# Mutations in a minibinder against a flavin reductase-like protein

The target was a flavin reductase-like domain-containing protein from Pseudomonadota.

Target sequence: MSAPAIDRRELRRTLACFPTGVTVVTAVAPNGEYVGLTVNSFNSLSLDPPLVLWSLTSASRSLAAFEQAKHFAVNILADEQVEISRLFSSRATRKFTGLELKPGIGGAPLIAGCAAYIECRIYSRQRGGDHMLFIGEVERHRASSKRPLVFVHGRYVSGPVP

Starting binder sequence: QDYKTDEVGDKVYEIVEKYFDENAGKFEDVKDFEELANKIKKKFKGQLSDKMFDSYVSYLFTQLNQ

Co-folded model of the target and the binder:
Amino acid sequence: MSAPAIDRRELRRTLACFPTGVTVVTAVAPNGEYVGLTVNSFNSLSLDPPLVLWSLTSASRSLAAFEQAKHFAVNILADEQVEISRLFSSRATRKFTGLELKPGIGGAPLIAGCAAYIECRIYSRQRGGDHMLFIGEVERHRASSKRPLVFVHGRYVSGPVP
Amino acid sequence: QDYKTDEVGDKVYEIVEKYFDENAGKFEDVKDFEELANKIKKKFKGQLSDKMFDSYVSYLFTQLNQ
């Protein structure tokens, strides 16, 4: 008999104790359409080479688009962008309609008004259980003076000014 | 007061997760999201602000869809 399985609801509640930023990861699919989703699995990985990571469930409708993209952008949300976080966490269609966008490296859309941007080329991908881990090599980055959006305890909070 | 908010948050988390498990991720648009949020708001009758309800639901959608 193996040890009892970890209850996923309890694990999610424990993970919620760890404060994170909130991002929207964006890319452009081979057919030219934009893809994006709200992600708080983003983290730094390396400074030399400059690498970051994030992960995506293998069940995602966006998985194929992100796997085929050569670039992705990490749009680190500002505290006034809660509605953008809600939109990109949902399964709504046409998420980019009505947003002010700027072109990023490789055509990945940048969402105006973020606290920071990190633009990447794909460095590697790895399966991690029921998720695909994406590692990007940073090609361009910029920070603003805006307060970042934070998740902790299942809640949005405002981060400090820089 | 903050500990009561945390207790309600735990119950909201349970309700949202149970709903997702029972529906196997069949949410198709923002209306499904709002429908669930409205059910939760009614059940808790102002024990949490609208912002806090939206925050919990949005956090759980993020966890389930990323």
């Amino acid at each position: 008999m193996s040890a009892p399985a970890i209850d996923r609801r309890e694990l999610r509640r424990t993970l919620a104790c760890f404060p994170t930023g909130v991002t929207v990861v964006t890319a452009v699919a081979p057919n030219g359409e934009y893809v994006g989703l709200t992600v708080n699995s983003f983290n730094s990985l390396s400074l030399d080479p400059p690498l970051v990571l994030w992960s995506l469930t293998s069940a995602s409708r966006s998985l194929a688009a992100f796997e085929q993209a050569k670039h992705f952008a990490v749009n680190i949300l500002a505290d006034e962008q809660v509605e953008i976080s809600r939109l990109f966490s949902s399964r709504a269609t046409r998420k980019f309609t009505g947003l002010e966008l700027k072109p990023g490296i490789g055509g990945a859309p940048l969402i105006a008004g973020c606290a920071a941007y990190i633009e990447c080329r794909i460095y590697s991908r790895q399966r991690g259980g029921d998720h695909m881990l994406f590692i990007g090599e940073v090609e361009r980055h910029r920070a603003s003076s805006k307060r970042p959006l934070v998740f902790v305890h299942g809640r949005y909070v405002s981060g400090p000014v820089p | 007061q903050d500990y009561k908010t945390d207790e309600v948050g735990d119950k909201v988390y349970e309700i949202v997760e149970k709903y997702f498990d029972e529906n196997a991720g069949k949410f198709e648009d923002v209306k499904d999201f709002e429908e669930l949020a409205n059910k939760i708001k009614k059940k808790f009758k102002g024990q949490l602000s609208d912002k806090m309800f939206d925050s919990y639901v949005s956090y759980l959608f993020t966890q389930l869809n990323q």

All structures, and all verdicts on whether a mutation helped, hurt or left binding unchanged, were computed rather than measured.

## Mutant 1: E28→L

E28, in a loop of the binder, formed a salt bridge with target R61. Replacing it with leucine was predicted to be severely damaging. The mutant could not be placed reliably on the target, and the starting sequence remained the working design. At this stage, the loop may have depended on E28 to supply a negative charge near R61.

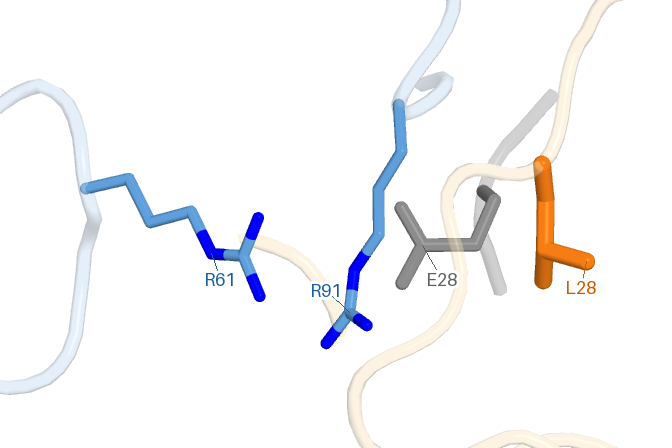
E28→L near target R61 and R91, with the old side chain gray, the new one orange and target residues blue. The close-ups each come from a single predicted structure, whose polar contacts are dashed; the text counts only contacts that most of the models share.

## Mutant 2: F27→D

The neighboring binder residue, F27, only grazed target R91. With aspartate here, the mutant scored above the starting sequence and became the working design. D27 formed a salt bridge with target R61 and rested against T93, while the binder's first helix exchanged several contacts with target arginines. A little-used aromatic ring had given way to a complementary charge, which probably explained the gain.

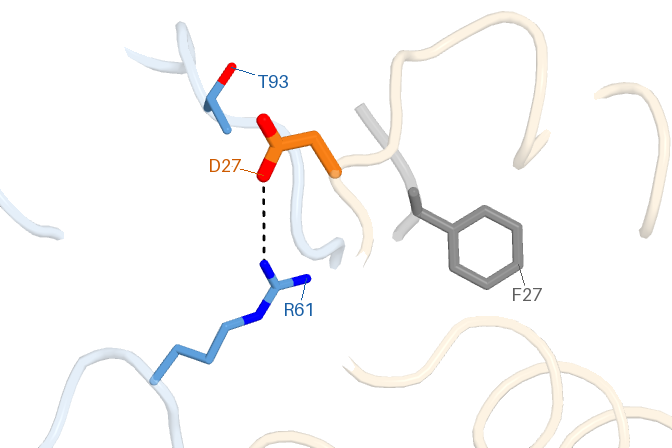
F27→D beside target R61 and T93, with the previous binder overlaid on the mutant's pose.

## Mutant 3: F20→L

In the binder's first helix, F20 lay against target R91. Leucine was predicted to destabilize the complex greatly and was not kept. No dependable binding arrangement emerged. A flat ring offers a broader surface than leucine does, and may have been needed to support either the arginine or the binder's own fold.

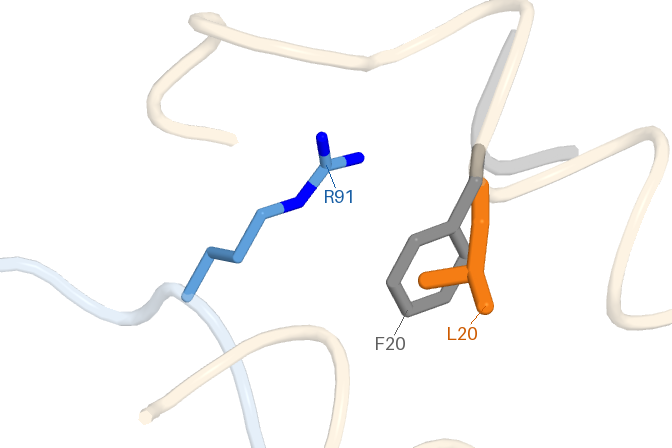
F20→L near target R91, with the mutant overlaid on the earlier design's pose.

## Mutant 4: E28→P

Binder E28 now leaned on target R91, pairing with its charge and hydrogen-bonding to its backbone. The proline mutant scored below the working design and was set aside. P28 hardly reached R91, and binder D27 lost its contact with target T93. Proline restricts the backbone and lacks an amide hydrogen, so it may have kept the loop from settling against the target.

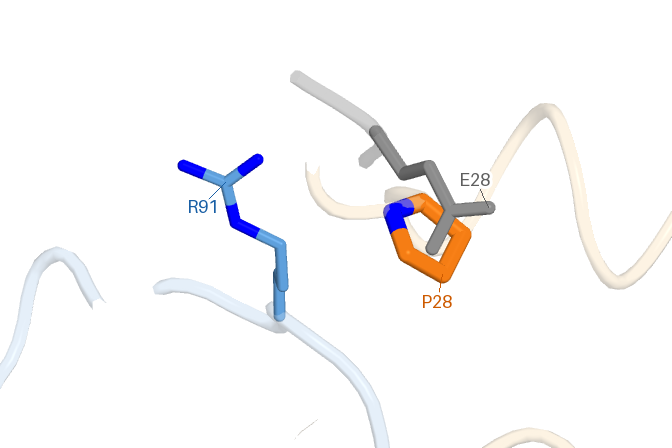
E28→P beside target R91, with the previous binder overlaid on the mutant's pose.

## Mutant 5: Q66→D

The binder's last residue, Q66, touched target V39 and hydrogen-bonded to N40 and S41, while its backbone bonded to target T57 and H131. Aspartate scored far below glutamine, which was retained. The mutant's position on the target was uncertain. Aspartate is shorter and its charged side chain cannot donate hydrogen bonds, so it probably could not reproduce this network.

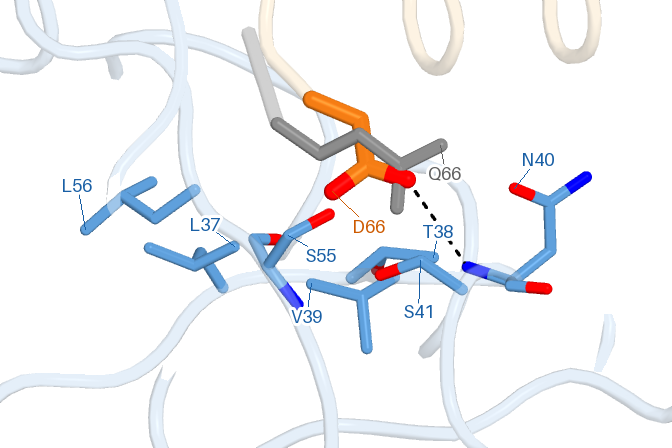
Q66→D among target residues including V39, N40 and S41.

## Mutant 6: Q66→S

The same glutamine, with its bonds to target N40, S41, T57 and H131, was next changed to serine. This mutation was predicted to be damaging, though less so than aspartate, and was dropped. S66 kept contacts with target V39, the N40 backbone and H131, and added a bond to target S55, but lost S41 and T57. A small, neutral polar group apparently filled only part of glutamine's role.

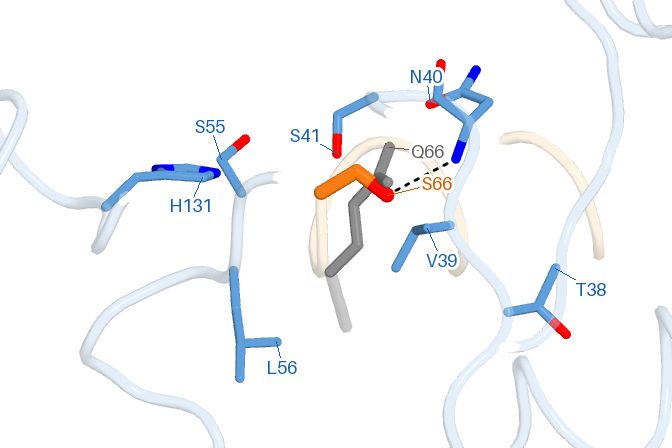
Q66→S with target V39, N40, S41, S55 and H131 among its neighbors.

## Mutant 7: Y59→S

From the binder's third helix, Y59 nestled against target R12, A16, F151 and G154. Serine was predicted to destabilize the complex severely, so tyrosine stayed. The prediction settled on no trustworthy pose. Removing the ring likely left the largely nonpolar patch around target A16 and F151 uncovered.

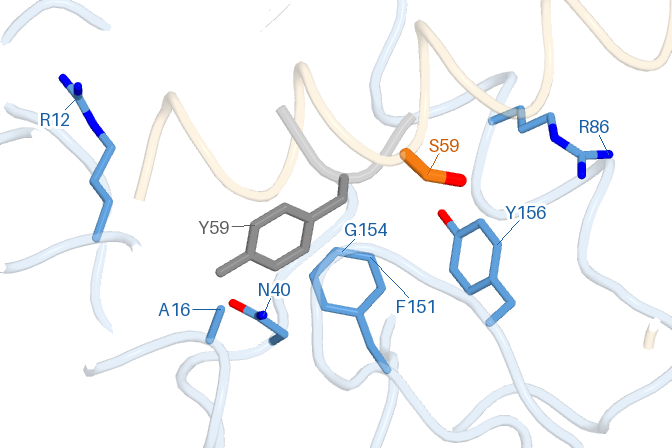
Y59→S amid target residues including R12, A16, F151 and G154.

## Mutant 8: S58→D

Binder S58, also in the third helix, touched target Y156 and hydrogen-bonded to it. The aspartate mutant scored far below the working design and was discarded. It had no reliable placement from which to read contacts. A larger, charged group may have been hard to accommodate in the space occupied by serine's hydroxyl.

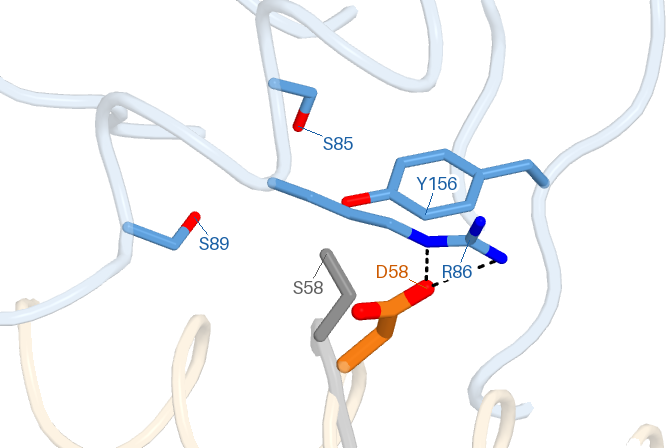
S58→D near target S85, R86, S89 and Y156.

## Mutant 9: F61→Y

One helical turn along, binder F61 rested on target S89 and S90. Adding a hydroxyl to make tyrosine was predicted to be highly damaging, and phenylalanine was kept. With no credible model of the complex, the cause was unclear. The hydroxyl may have crowded its neighbors or been buried without a hydrogen-bond partner.

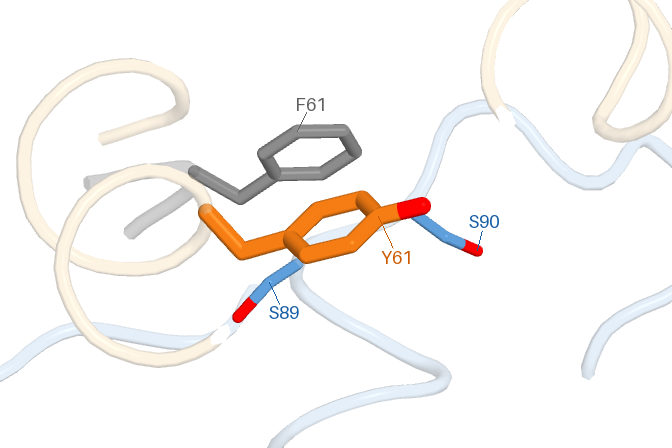
F61→Y beside target S89 and S90.

## Mutant 10: F33→M

F33, in the binder's second helix, made only glancing contact with target R86. Methionine was predicted to be advantageous and joined D27 in the working design. M33 lay against target S90, binder V30 reached target L87, and binder E28 gained a backbone hydrogen bond with target A92, although some contacts with target R12 and R13 were lost. The flexible side chain may have let this part of the binder sit closer.

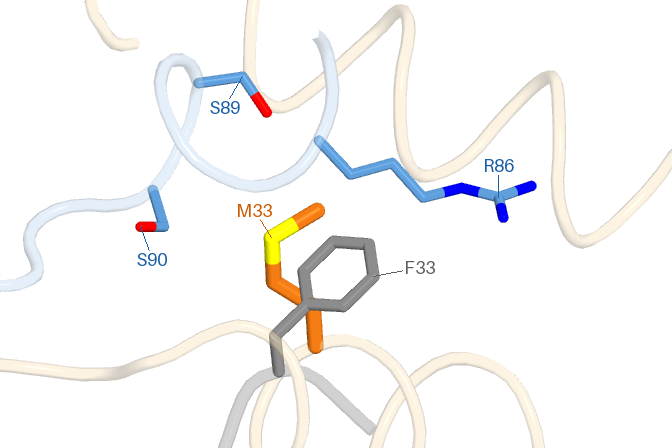
F33→M near target R86, S89 and S90.

## Mutant 11: T62→I

In the third helix, binder T62 sat against target T38 and F151. Isoleucine scored far below threonine and was not adopted. The mutant found no well-defined place on the target. Both side chains branch near the backbone, but isoleucine is larger and lacks the hydroxyl, suggesting a site with little room for extra nonpolar bulk.

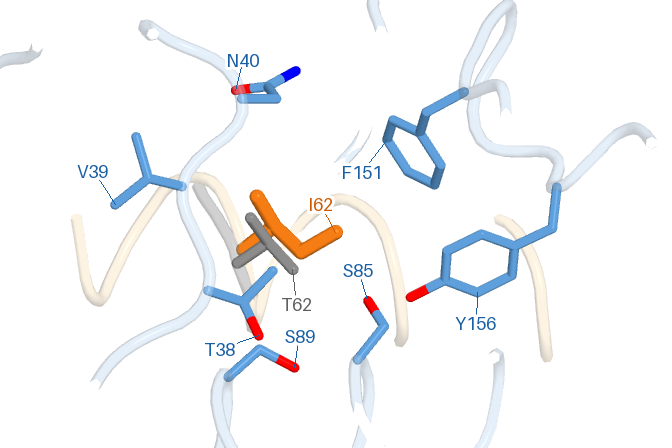
T62→I among target residues including T38, N40 and F151.

## Mutant 12: Q66→V

Binder Q66 still held its hydrogen-bond network around target N40 and S41. Changing it to valine was predicted to destabilize the complex strongly, leaving the working design unchanged. No convincing pose was obtained. Valine's short, branched side chain cannot form hydrogen bonds, so it presumably lacked even the partial fit of serine.

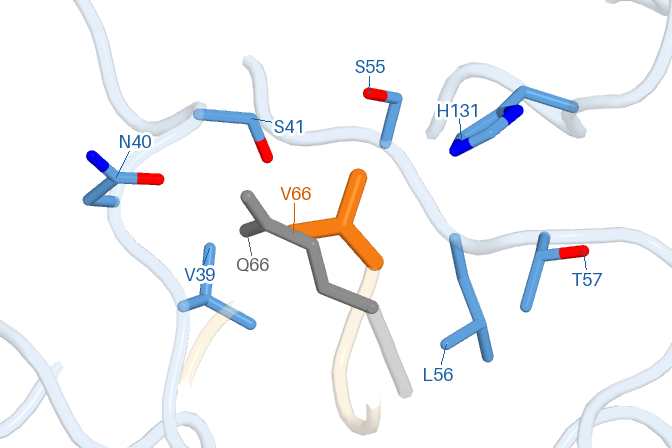
Q66→V overlaid on the earlier design's pose, near target V39, N40, S41, T57 and H131.

## Mutant 13: D10→E

In the first helix, binder D10 touched target R9 and formed a salt bridge with R13. The glutamate mutant scored far below the working design and was rejected. E10 kept the salt bridge and now lay against R13 instead of R9, while binder S55 lost its hydrogen bond to the backbone of target Y156. These modest changes did not readily explain so large a drop.

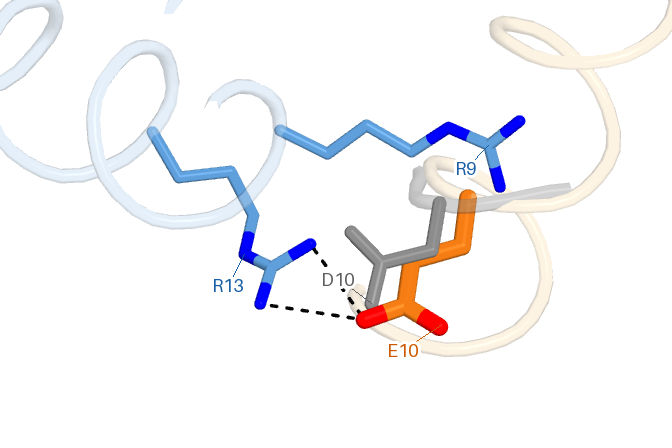
D10→E with target R9 and R13.

## Mutant 14: Q66→L

Leucine was also tried in place of binder Q66, the partner of target V39, N40 and S41. The predicted effect was severely damaging, and glutamine again remained. The binding geometry could not be established. Leucine approaches glutamine in size, so the result suggested that filling the space was insufficient without polar groups.

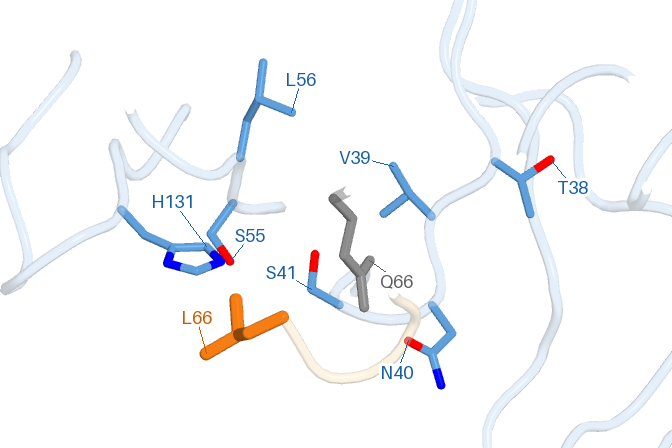
Q66→L overlaid on the earlier design's pose, near target V39, N40, S41 and H131.

## Mutant 15: N65→L

At the end of the third helix, binder N65 hydrogen-bonded to the backbone of target S89 and touched R91. Leucine was predicted to destabilize the complex greatly and was not carried forward. The modelled pose was too uncertain to interpret. Exchanging an amide for a similarly shaped hydrocarbon probably deprived the target backbone of a partner.

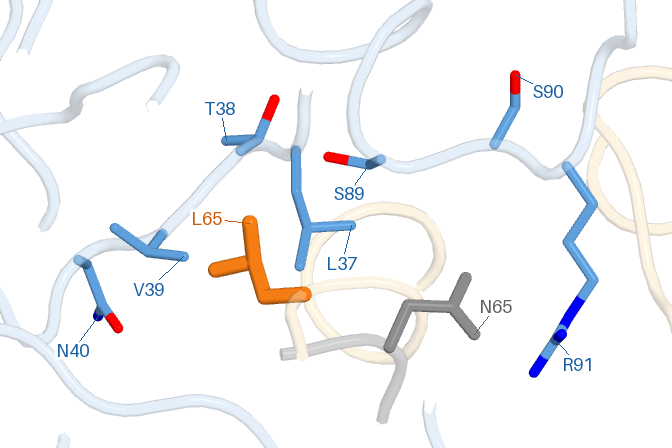
N65→L among target residues including S89, S90 and R91.

## Mutant 16: E28→H

Binder E28 now combined its salt bridge, hydrogen bond and packing at target R91 with a backbone bond to A92. Histidine scored far below glutamate, which stayed in place. H28 touched R91 and made backbone bonds with R91 and A92, but the salt bridge was gone. Binder S55 and S58 also lost hydrogen bonds to target Y156 and R86, respectively, so the cost may have arisen partly outside the loop.

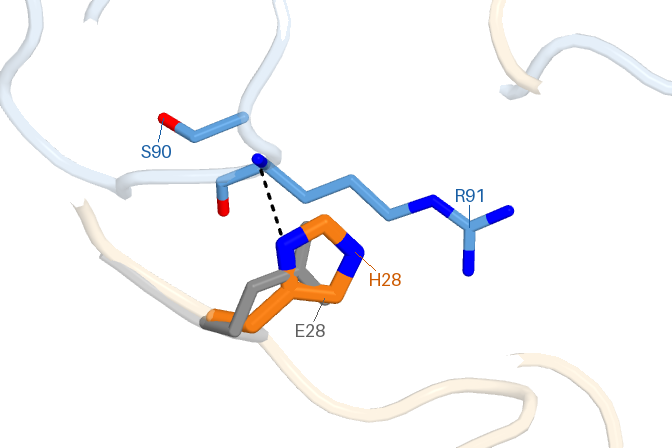
E28→H beside target S90 and R91.

## Mutant 17: S55→D

In the third helix, binder S55 hydrogen-bonded to the backbone of target Y156. Aspartate was predicted to stabilize the complex and entered the working design. D55 preserved that bond and also pressed against target R155 and Y156. Binder K51 and S58 gained hydrogen bonds to Y156, although S58 lost one to target R86 and binder Q66 lost one to target S41. Closer packing and a negative charge near target arginines plausibly outweighed those losses.

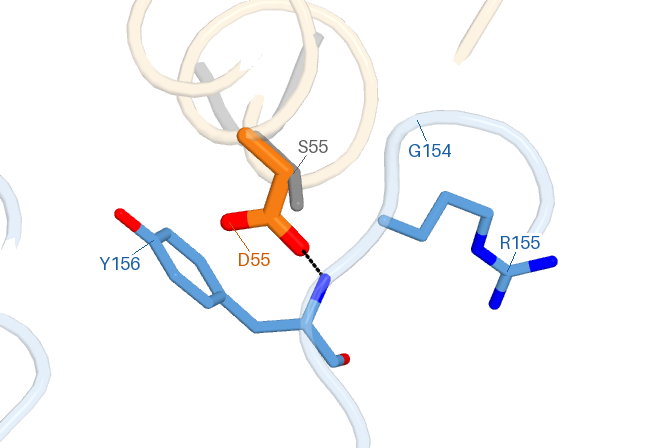
S55→D near target G154, R155 and Y156.

## Mutant 18: L64→N

Binder L64, late in the third helix, only brushed target T57. Asparagine was predicted to be tolerated, scoring about level with the working design, which kept its leucine. N64 had equally little contact with T57, and a few interactions shifted elsewhere. This position seemed to contribute little to the interface.

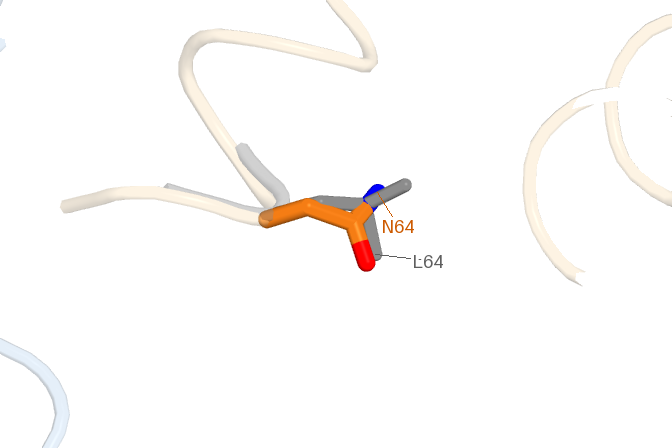
L64→N, with no target residue close enough to be drawn.

## Mutant 19: E28→L

Leucine was tried again at binder position 28, now alongside D27, M33 and D55. The glutamate it replaced had a salt bridge and other contacts with target R91, plus a backbone bond to A92. This time the mutant scored above the working design and replaced it.

L28 lay along target R91 and formed backbone hydrogen bonds with R91 and A92. Binder N23, D27 and D29 gained contacts with target R91, T93 and A92, respectively, while binder F20 left R91 and S58 lost its bond to target Y156. D27 may have freed position 28 by taking over the salt bridge to target R61, though no mutant isolated that effect. Histidine had made the same backbone bonds, so those alone could not explain the gain.

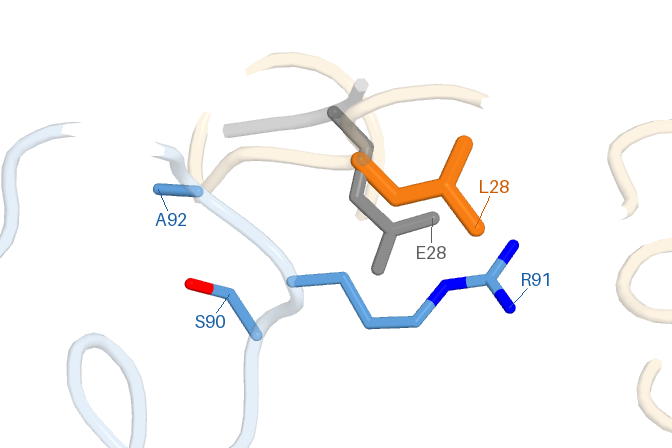
E28→L beside target S90, R91 and A92.

## The final design

The best design combined F27→D, E28→L, F33→M and S55→D. It scored far above the starting binder, and its interface was predicted with confidence.

Final binder sequence: QDYKTDEVGDKVYEIVEKYFDENAGKDLDVKDMEELANKIKKKFKGQLSDKMFDDYVSYLFTQLNQ

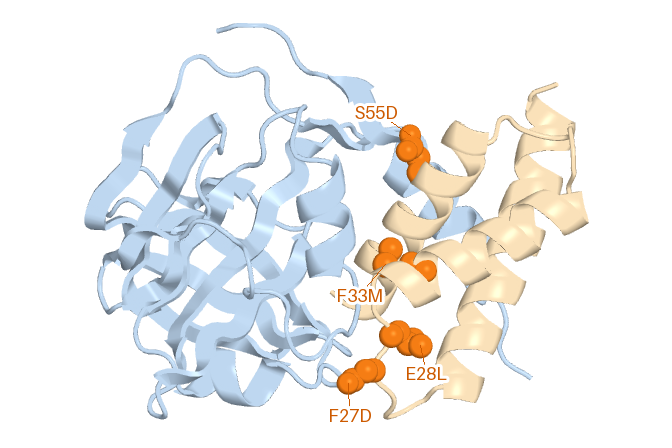
The final complex, with the target pale blue, the binder pale orange and side chains that differ from the start shown as orange spheres.

## What this target wants from a binder

The predictions favored a closely fitted third helix. On the binder, that meant aromatic Y59 against target A16 and F151, an unsubstituted F61 ring against target S89, and small polar side chains at 58 and 62. Amides were preferred at N65, facing the target S89 backbone, and at Q66, facing target N40 and S41.

Around this core, the target's arginines favored acidic binder residues: D10 by R13, D27 by R61, and D55 by R86 and R155. Along target residues 90 to 92, the predictions preferred a flexible methionine at binder position 33 and leucine at 28, the latter only with the other retained mutations present.

The changes to avoid, by these predictions, were removing the rings at binder positions 20 or 59, putting aspartate at 58, enlarging 61 or 62, replacing the amides at 65 or 66, and placing proline or histidine at 28. Even lengthening D10 to glutamate was strongly disfavored, so a matching charge alone did not ensure a good predicted fit.